# Mutating a nanobody against the nitrite reductase small subunit

The target is the small subunit of nitrite reductase (NADH) from Bacteroidota, or possibly one domain of it. The binder is a 122-residue nanobody (VHH).

Target sequence: MTAYQTILPNQVTTWFRAGRTDQFPVGAGATIKYGQRQIAVFYFNRTQRWYACQNLCPHKLENVLGRGLIGEQDGVPKVACPLHKRTFSLETGENLNGDCPPVAVFPVRIEGGDVYVGFID

Starting nanobody: EVQLVESGGGLVQPGGSLRLSCAASGFPFEYAFMSWVRQAPGKGLEWIGRIGSIGITIYNPSLKSLVTISRDNSKNTLYLQMNSLRAEDTATYYCARNKNGLTIGLSGLDIWGQGTTVTVSS

Structure prediction before any mutation:
Amino acid sequence: MTAYQTILPNQVTTWFRAGRTDQFPVGAGATIKYGQRQIAVFYFNRTQRWYACQNLCPHKLENVLGRGLIGEQDGVPKVACPLHKRTFSLETGENLNGDCPPVAVFPVRIEGGDVYVGFID
Amino acid sequence: EVQLVESGGGLVQPGGSLRLSCAASGFPFEYAFMSWVRQAPGKGLEWIGRIGSIGITIYNPSLKSLVTISRDNSKNTLYLQMNSLRAEDTATYYCARNKNGLTIGLSGLDIWGQGTTVTVSS
Repeated sequence: MTAYQTILPNQVTTWFRAGRTDQFPVGAGATIKYGQRQIAVFYFNRTQRWYACQNLCPHKLENVLGRGLIGEQDGVPKVACPLHKRTFSLETGENLNGDCPPVAVFPVRIEGGDVYVGFID
Repeated sequence: EVQLVESGGGLVQPGGSLRLSCAASGFPFEYAFMSWVRQAPGKGLEWIGRIGSIGITIYNPSLKSLVTISRDNSKNTLYLQMNSLRAEDTATYYCARNKNGLTIGLSGLDIWGQGTTVTVSS
């Protein structure tokens, strides 16, 4: 079973190149693989910010968060799971409903037109 | 039975500090958003702040420098640390569960404790 843990920027030991910025949907998410992990990566066009979280939604244990609806509320970027709309902060991973576990979030860095996601090896 | 029980109130001198506790039972506290609220004698309710399941806090801006909310999920306990207390901080202090994390302030508080009274007096 793949276990996910939130990674802070100062903890990163490996920056994985996920692809070019133009390979990612604008205002939506896409899924990448890093080893056994499925990572959802999101680009918020309005703020021009990138976020990453585990693709696994902890509510029903389905790998679907990359297909979730993204948005902001009071400056907090969020993703709603497409199955039952459990909503998570993309900054912290916190479940905003108060009824299921949080998701792991991962740092994202853009360099030279490439998207990097931070991990600990 | 869902229950919230506050403790730690009492008499304290101006400039003093006090930590209140709220013991929770009957629901999955570890996932819940929790708030502290106070009510001074003869006044309305004043929301103090909220803490989410992973420790993220939001405070009433007017009280932000005076209070710290924390939680210990292993003990199902919510805490309120108050420092530099003044006479106007005299109130009954309540812990409450938020229905969810989508609202701020007094809106959406669905379970309340009985309160613990703090008196700040010289």

Residues are numbered sequentially along each chain, without an antibody numbering scheme. All structures and binding outcomes here are predictions from a modelled interface, and none has been measured.

## The site

The starting nanobody sits on target loop residues between Thr92 and Pro102, using all three of its complementarity-determining regions (CDRs). In CDR1, Tyr31 lies against target Asp99, Cys100 and Pro101, while Phe33 meets target Glu94 and Leu96.

In CDR2, the Ser53 backbone hydrogen-bonds to target Glu94, Ile54 touches target Thr92, Glu94 and Pro102, and Ile56 rests on target Thr92. In CDR3, Gly101 and Leu102 both meet target Leu96.

Each design adds one mutation to the running best, which at first is the starting nanobody.

## Design 1: G101E

Binder Gly101 shares a backbone-to-backbone hydrogen bond with target Leu96. Compared with the running best, the binder carrying G101E shows a large loss of predicted affinity.

No reliable bound arrangement emerges. Glycine allows close approach and unusual backbone angles, and this hydrogen bond may need either. Gly101 stays.

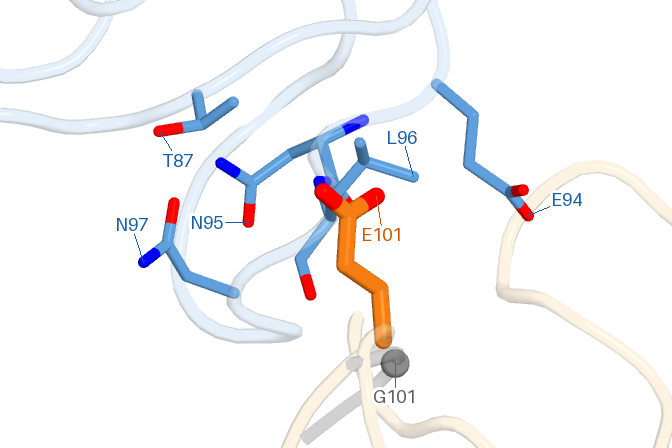
G101E laid onto the earlier design's pose, with the old residue gray, the new side chain orange, and target Thr87, Glu94, Asn95, Leu96 and Asn97 blue. Here and below, any dashes link polar atoms that lie close in one sampled model; only those that persist from model to model count as bonds in the text.

## Design 2: F33K

The ring of binder Phe33 lies against target Glu94 and Leu96. Once F33K is made, the binder is expected to grip far more loosely than the running best does.

Its placement becomes uncertain. Lysine could in principle pair with the target's glutamate, but a flexible, charged chain probably covers the nearby leucine poorly. The mutation is dropped.

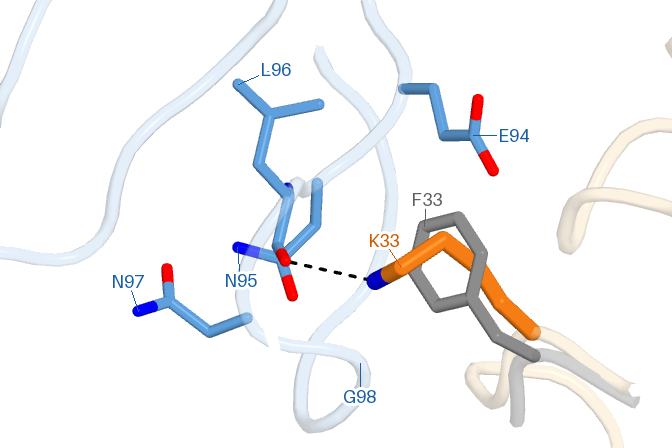
F33K beside the target stretch from Glu94 to Gly98.

## Design 3: Y31K

Binder Tyr31 covers target Asp99, Cys100 and Pro101. With Y31K, predicted affinity decreases.

The complex is too uncertain to assign new contacts. Any attraction to target Asp99 apparently fails to make up for the broad surface of the ring, and tyrosine is retained.

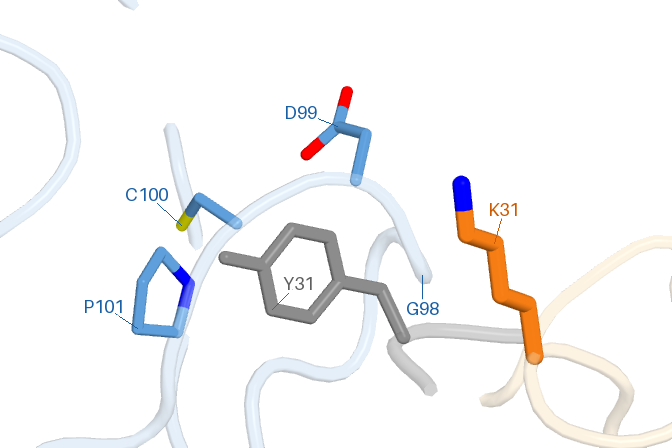
Y31K with target Gly98, Asp99, Cys100 and Pro101.

## Design 4: G101L

G101L puts an uncharged, hydrophobic residue where the binder's glycine bonds to the backbone of target Leu96. Relative to the running best, this binder shows a large loss of computed affinity.

Again there is no dependable pose. Since glutamate and leucine both fare badly, limited room or backbone geometry is a likelier cause than charge. The mutation is set aside.

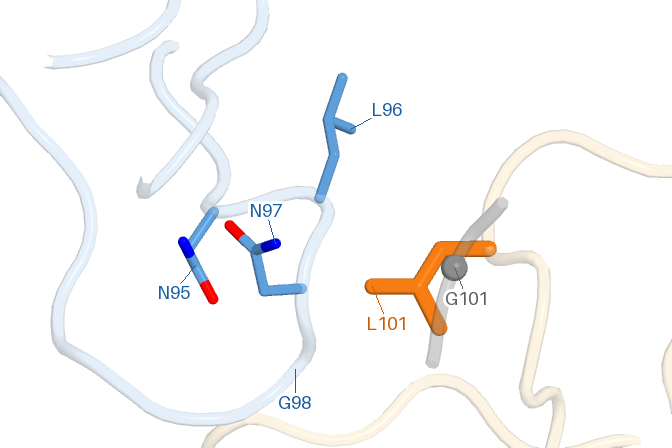
G101L with target Asn95, Leu96, Asn97 and Gly98.

## Design 5: I56K

Binder Ile56 rests on target Thr92. Once I56K is made, the modelled grip is looser than that of the running best.

The lysine finds no lasting partner on the target. Isoleucine's branched hydrocarbon plausibly suits the threonine's methyl group better. The starting nanobody remains the running best.

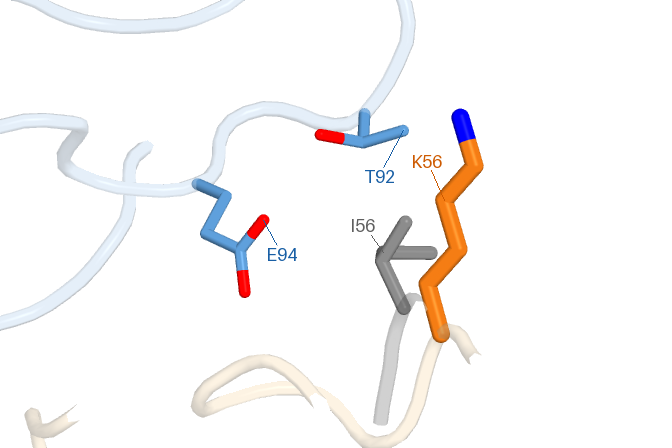
I56K with target Thr92 and Glu94.

## Design 6: L102I

Binder Leu102 touches target Leu96. With L102I, affinity is predicted to increase.

Isoleucine keeps that contact and also reaches target Gln73, on a strand, and Asp74, in a loop. The two side chains are isomers, so the gain probably comes from shape: branching nearer the backbone seems to fit more of this surface. L102I joins the running best.

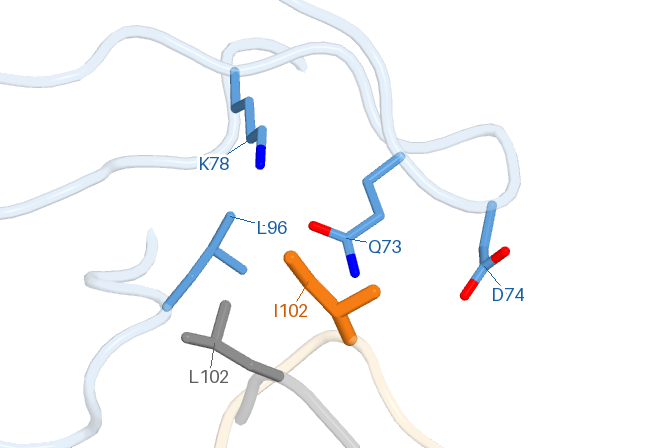
L102I with target Gln73, Asp74, Lys78 and Leu96.

## Design 7: G52S

Binder Gly52, in CDR2, only grazes target Glu94. Against the running best, the binder carrying G52S shows a large loss of predicted affinity.

Serine forms a hydrogen bond to target Glu94, but binder Ile56 loses its contact with target Thr92. Making room for even a small side chain may shift CDR2 at a cost greater than the new bond repays. Gly52 is kept.

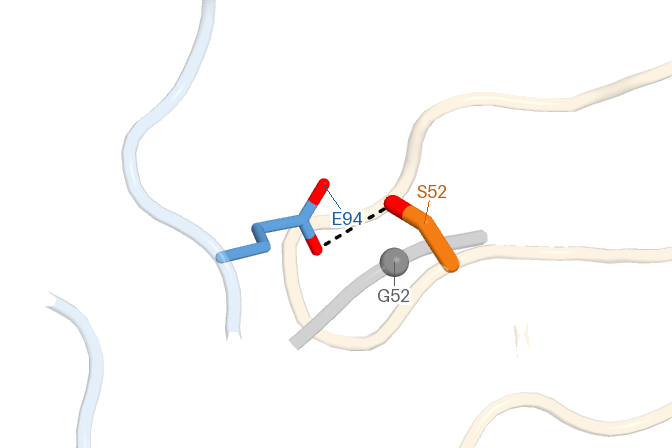
G52S with target Glu94.

## Design 8: I104L

Binder Ile104, in CDR3, has no consistent contact with the target. Once I104L is made, the binder is expected to grip more tightly than the running best does.

Leucine makes no such contact either, so the contacts do not explain the gain. The running best now carries L102I+I104L.

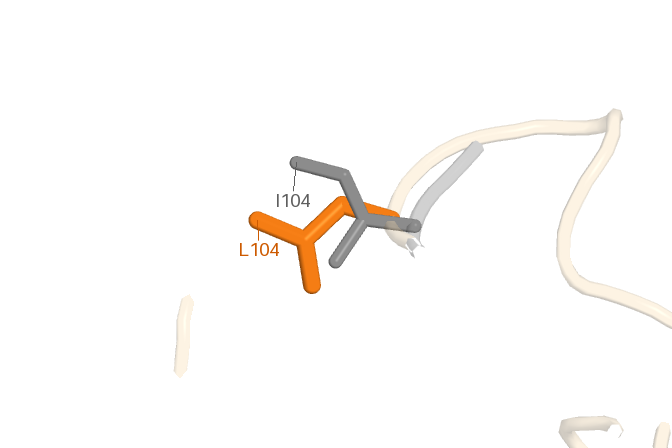
I104L, with no target residue close enough to be drawn.

## Design 9: F33I

F33I replaces the binder's ring over target Glu94 and Leu96 with a smaller, branched hydrocarbon. Predicted affinity falls sharply.

Ile33 touches target Leu96 and Gly98, but no longer Glu94. That glutamate gains a salt bridge with binder Arg50 while losing hydrogen bonds from binder Ser53 and the Ile54 backbone. The ring may therefore help hold the glutamate where CDR2 can engage it. Phe33 stays.

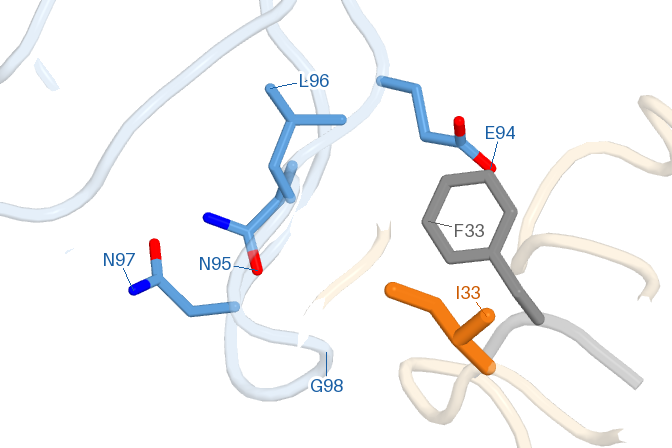
F33I beside target residues Glu94 through Gly98.

## Design 10: Y31S

Y31S keeps a hydroxyl but removes the binder's ring from target Asp99, Cys100 and Pro101. Compared with the running best, this binder shows a loss of modelled affinity.

Ser31 still touches target Asp99 and Cys100 and hydrogen-bonds to the latter's backbone, but it misses Pro101. Aromatic rings sit well against proline, and that contact is probably worth more than the added bond. The mutation is not kept.

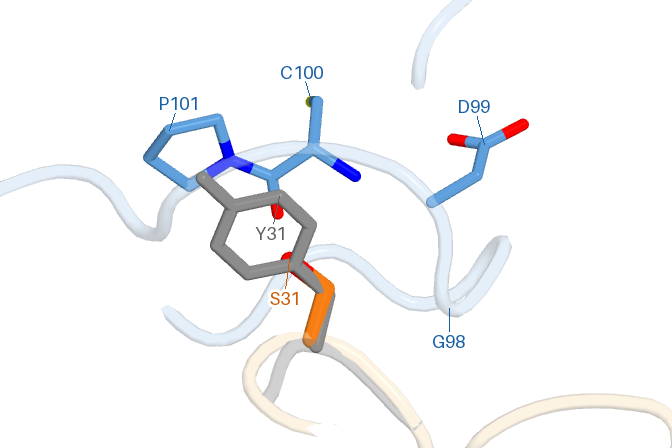
Y31S with target Gly98, Asp99, Cys100 and Pro101.

## Design 11: F33E

Binder Phe33 contacts both acidic Glu94 and nonpolar Leu96 on the target. Once F33E is made, the predicted grip is far looser than that of the running best.

The binder has no well-defined placement. Repulsion from target Glu94 may contribute, but lysine also fared badly, suggesting that neither charge can replace the ring. The running best is unchanged.

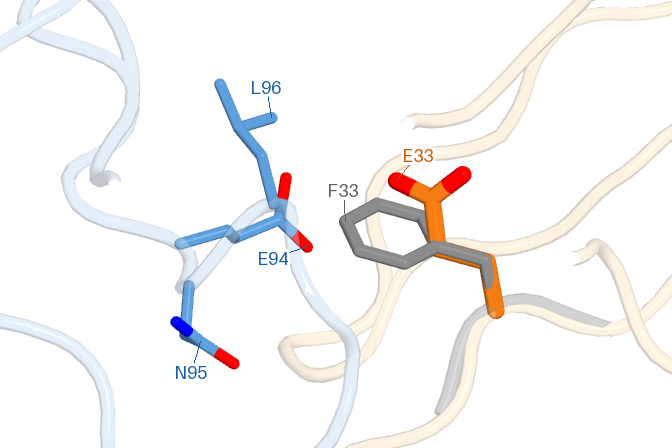
F33E laid onto the earlier design's pose, with target Glu94, Asn95 and Leu96.

## Design 12: F33W

F33W enlarges the binder's aromatic group over target Glu94 and Leu96. With this mutation, affinity is expected to decrease.

Tryptophan preserves those contacts and adds a hydrogen bond to the backbone of target Asn95, but binder Ser53 loses a hydrogen bond to target Glu94. The extra bulk may disturb the neighbouring fit. Phenylalanine is retained.

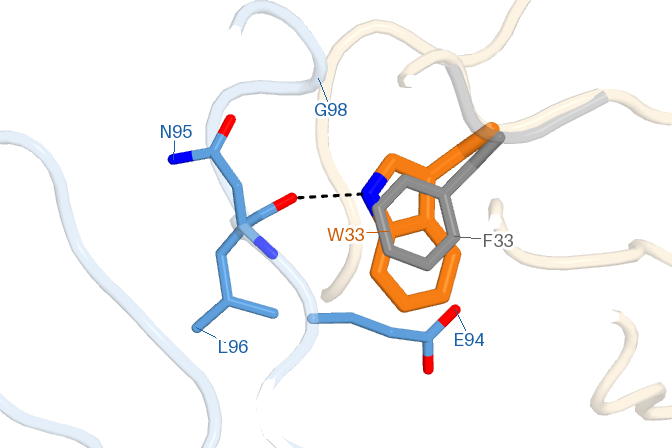
F33W with target Glu94, Asn95, Leu96 and Gly98.

## Design 13: F33Y

F33Y adds just a hydroxyl to the binder ring that meets target Glu94 and Leu96. Relative to the running best, this binder shows a large loss of predicted affinity.

Tyr33 keeps those partners, touches target Gly98 and hydrogen-bonds to the backbone of target Asn95. These contacts do not account for the loss, though stripping water from the hydroxyl could be costly. The mutation is dropped.

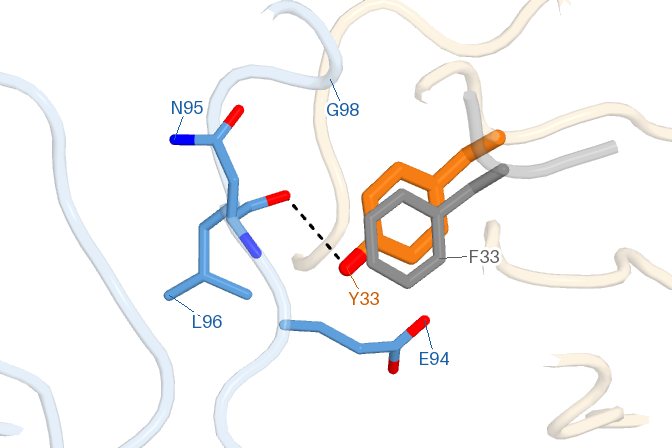
F33Y with target Glu94, Asn95, Leu96 and Gly98.

## Design 14: D110G

Binder Asp110, in CDR3, makes no persistent contact with the target. Once D110G is made, the binder is predicted to grip more tightly than the running best does.

Gly110 has no regular target partner either, but binder Arg97 now hydrogen-bonds to the backbone of target Gly98. Removing the aspartate may free the arginine from an internal attraction or let the loop settle differently. D110G is carried forward.

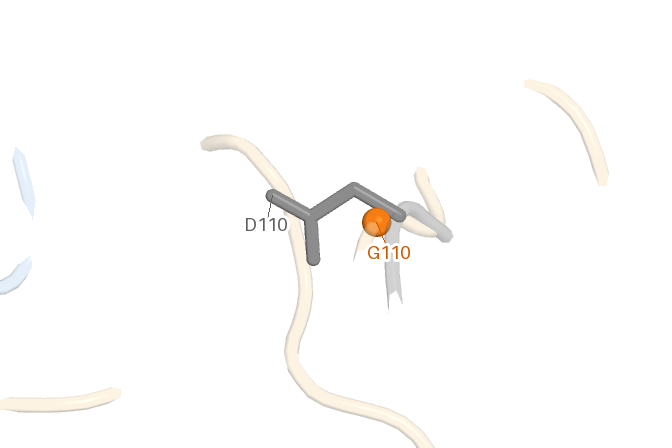
D110G, with no target residue near enough to be shown.

## Design 15: Y31S

Y31S is now made in a binder carrying D110G, where Tyr31 still covers target Asp99, Cys100 and Pro101. Predicted affinity drops steeply.

As before, serine touches target Asp99 and Cys100, bonds to the Cys100 backbone and gives up Pro101. The missing ring is again the likely cause, although the contacts do not explain why the penalty is larger here. Tyr31 stays.

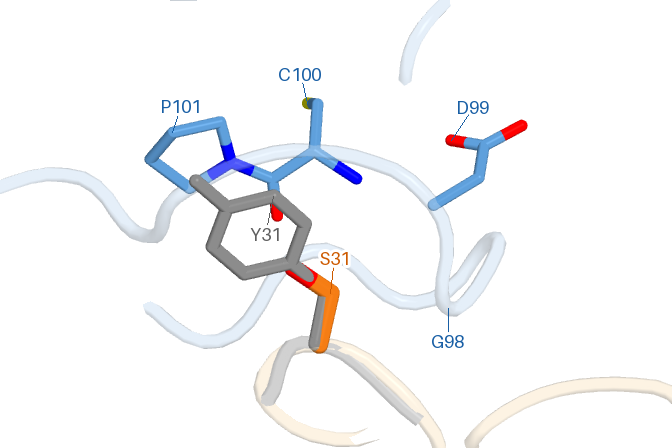
Y31S beside target residues Gly98 through Pro101.

## The final design

The best design overall is L102I+I104L+D110G. Its interface is modelled with confidence, and its predicted binding is far better than that of the starting nanobody.

Final sequence: EVQLVESGGGLVQPGGSLRLSCAASGFPFEYAFMSWVRQAPGKGLEWIGRIGSIGITIYNPSLKSLVTISRDNSKNTLYLQMNSLRAEDTATYYCARNKNGITLGLSGLGIWGQGTTVTVSS

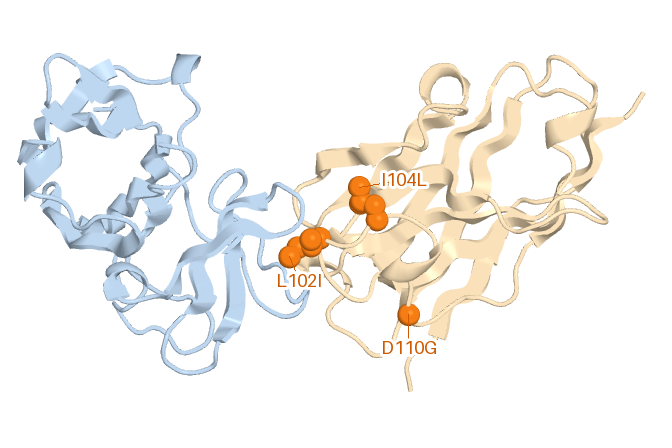
The whole final complex, with the target pale blue, the binder pale orange, and side chains that differ from the start as orange spheres.

## What this target wants from a binder

The predictions favor aromatic rings in CDR1: tyrosine at binder position 31, covering target Asp99 to Pro101, and phenylalanine at 33, against target Glu94, Leu96 and Gly98. Even other aromatics fall short at 33.

In CDR2, they favor glycine at 52 and a hydrophobic isoleucine at 56 against target Thr92. Binder Ser53 and the Ile54 backbone hydrogen-bond to target Glu94, though neither position was varied.

In CDR3, they favor glycine at 101 for backbone pairing with target Leu96, and isoleucine at 102 to span target Gln73, Asp74 and Leu96. Leucine at 104 and glycine at 110 appear to help indirectly, the latter perhaps by letting binder Arg97 reach target Gly98.

The predictions argue against lysine at binder positions 31 and 56, either charge at 33, and added side chains at 52 or 101. They also discourage trading a good fit for a hydrogen bond: G52S, Y31S, F33W and F33Y each make a new one, and each lowers predicted affinity.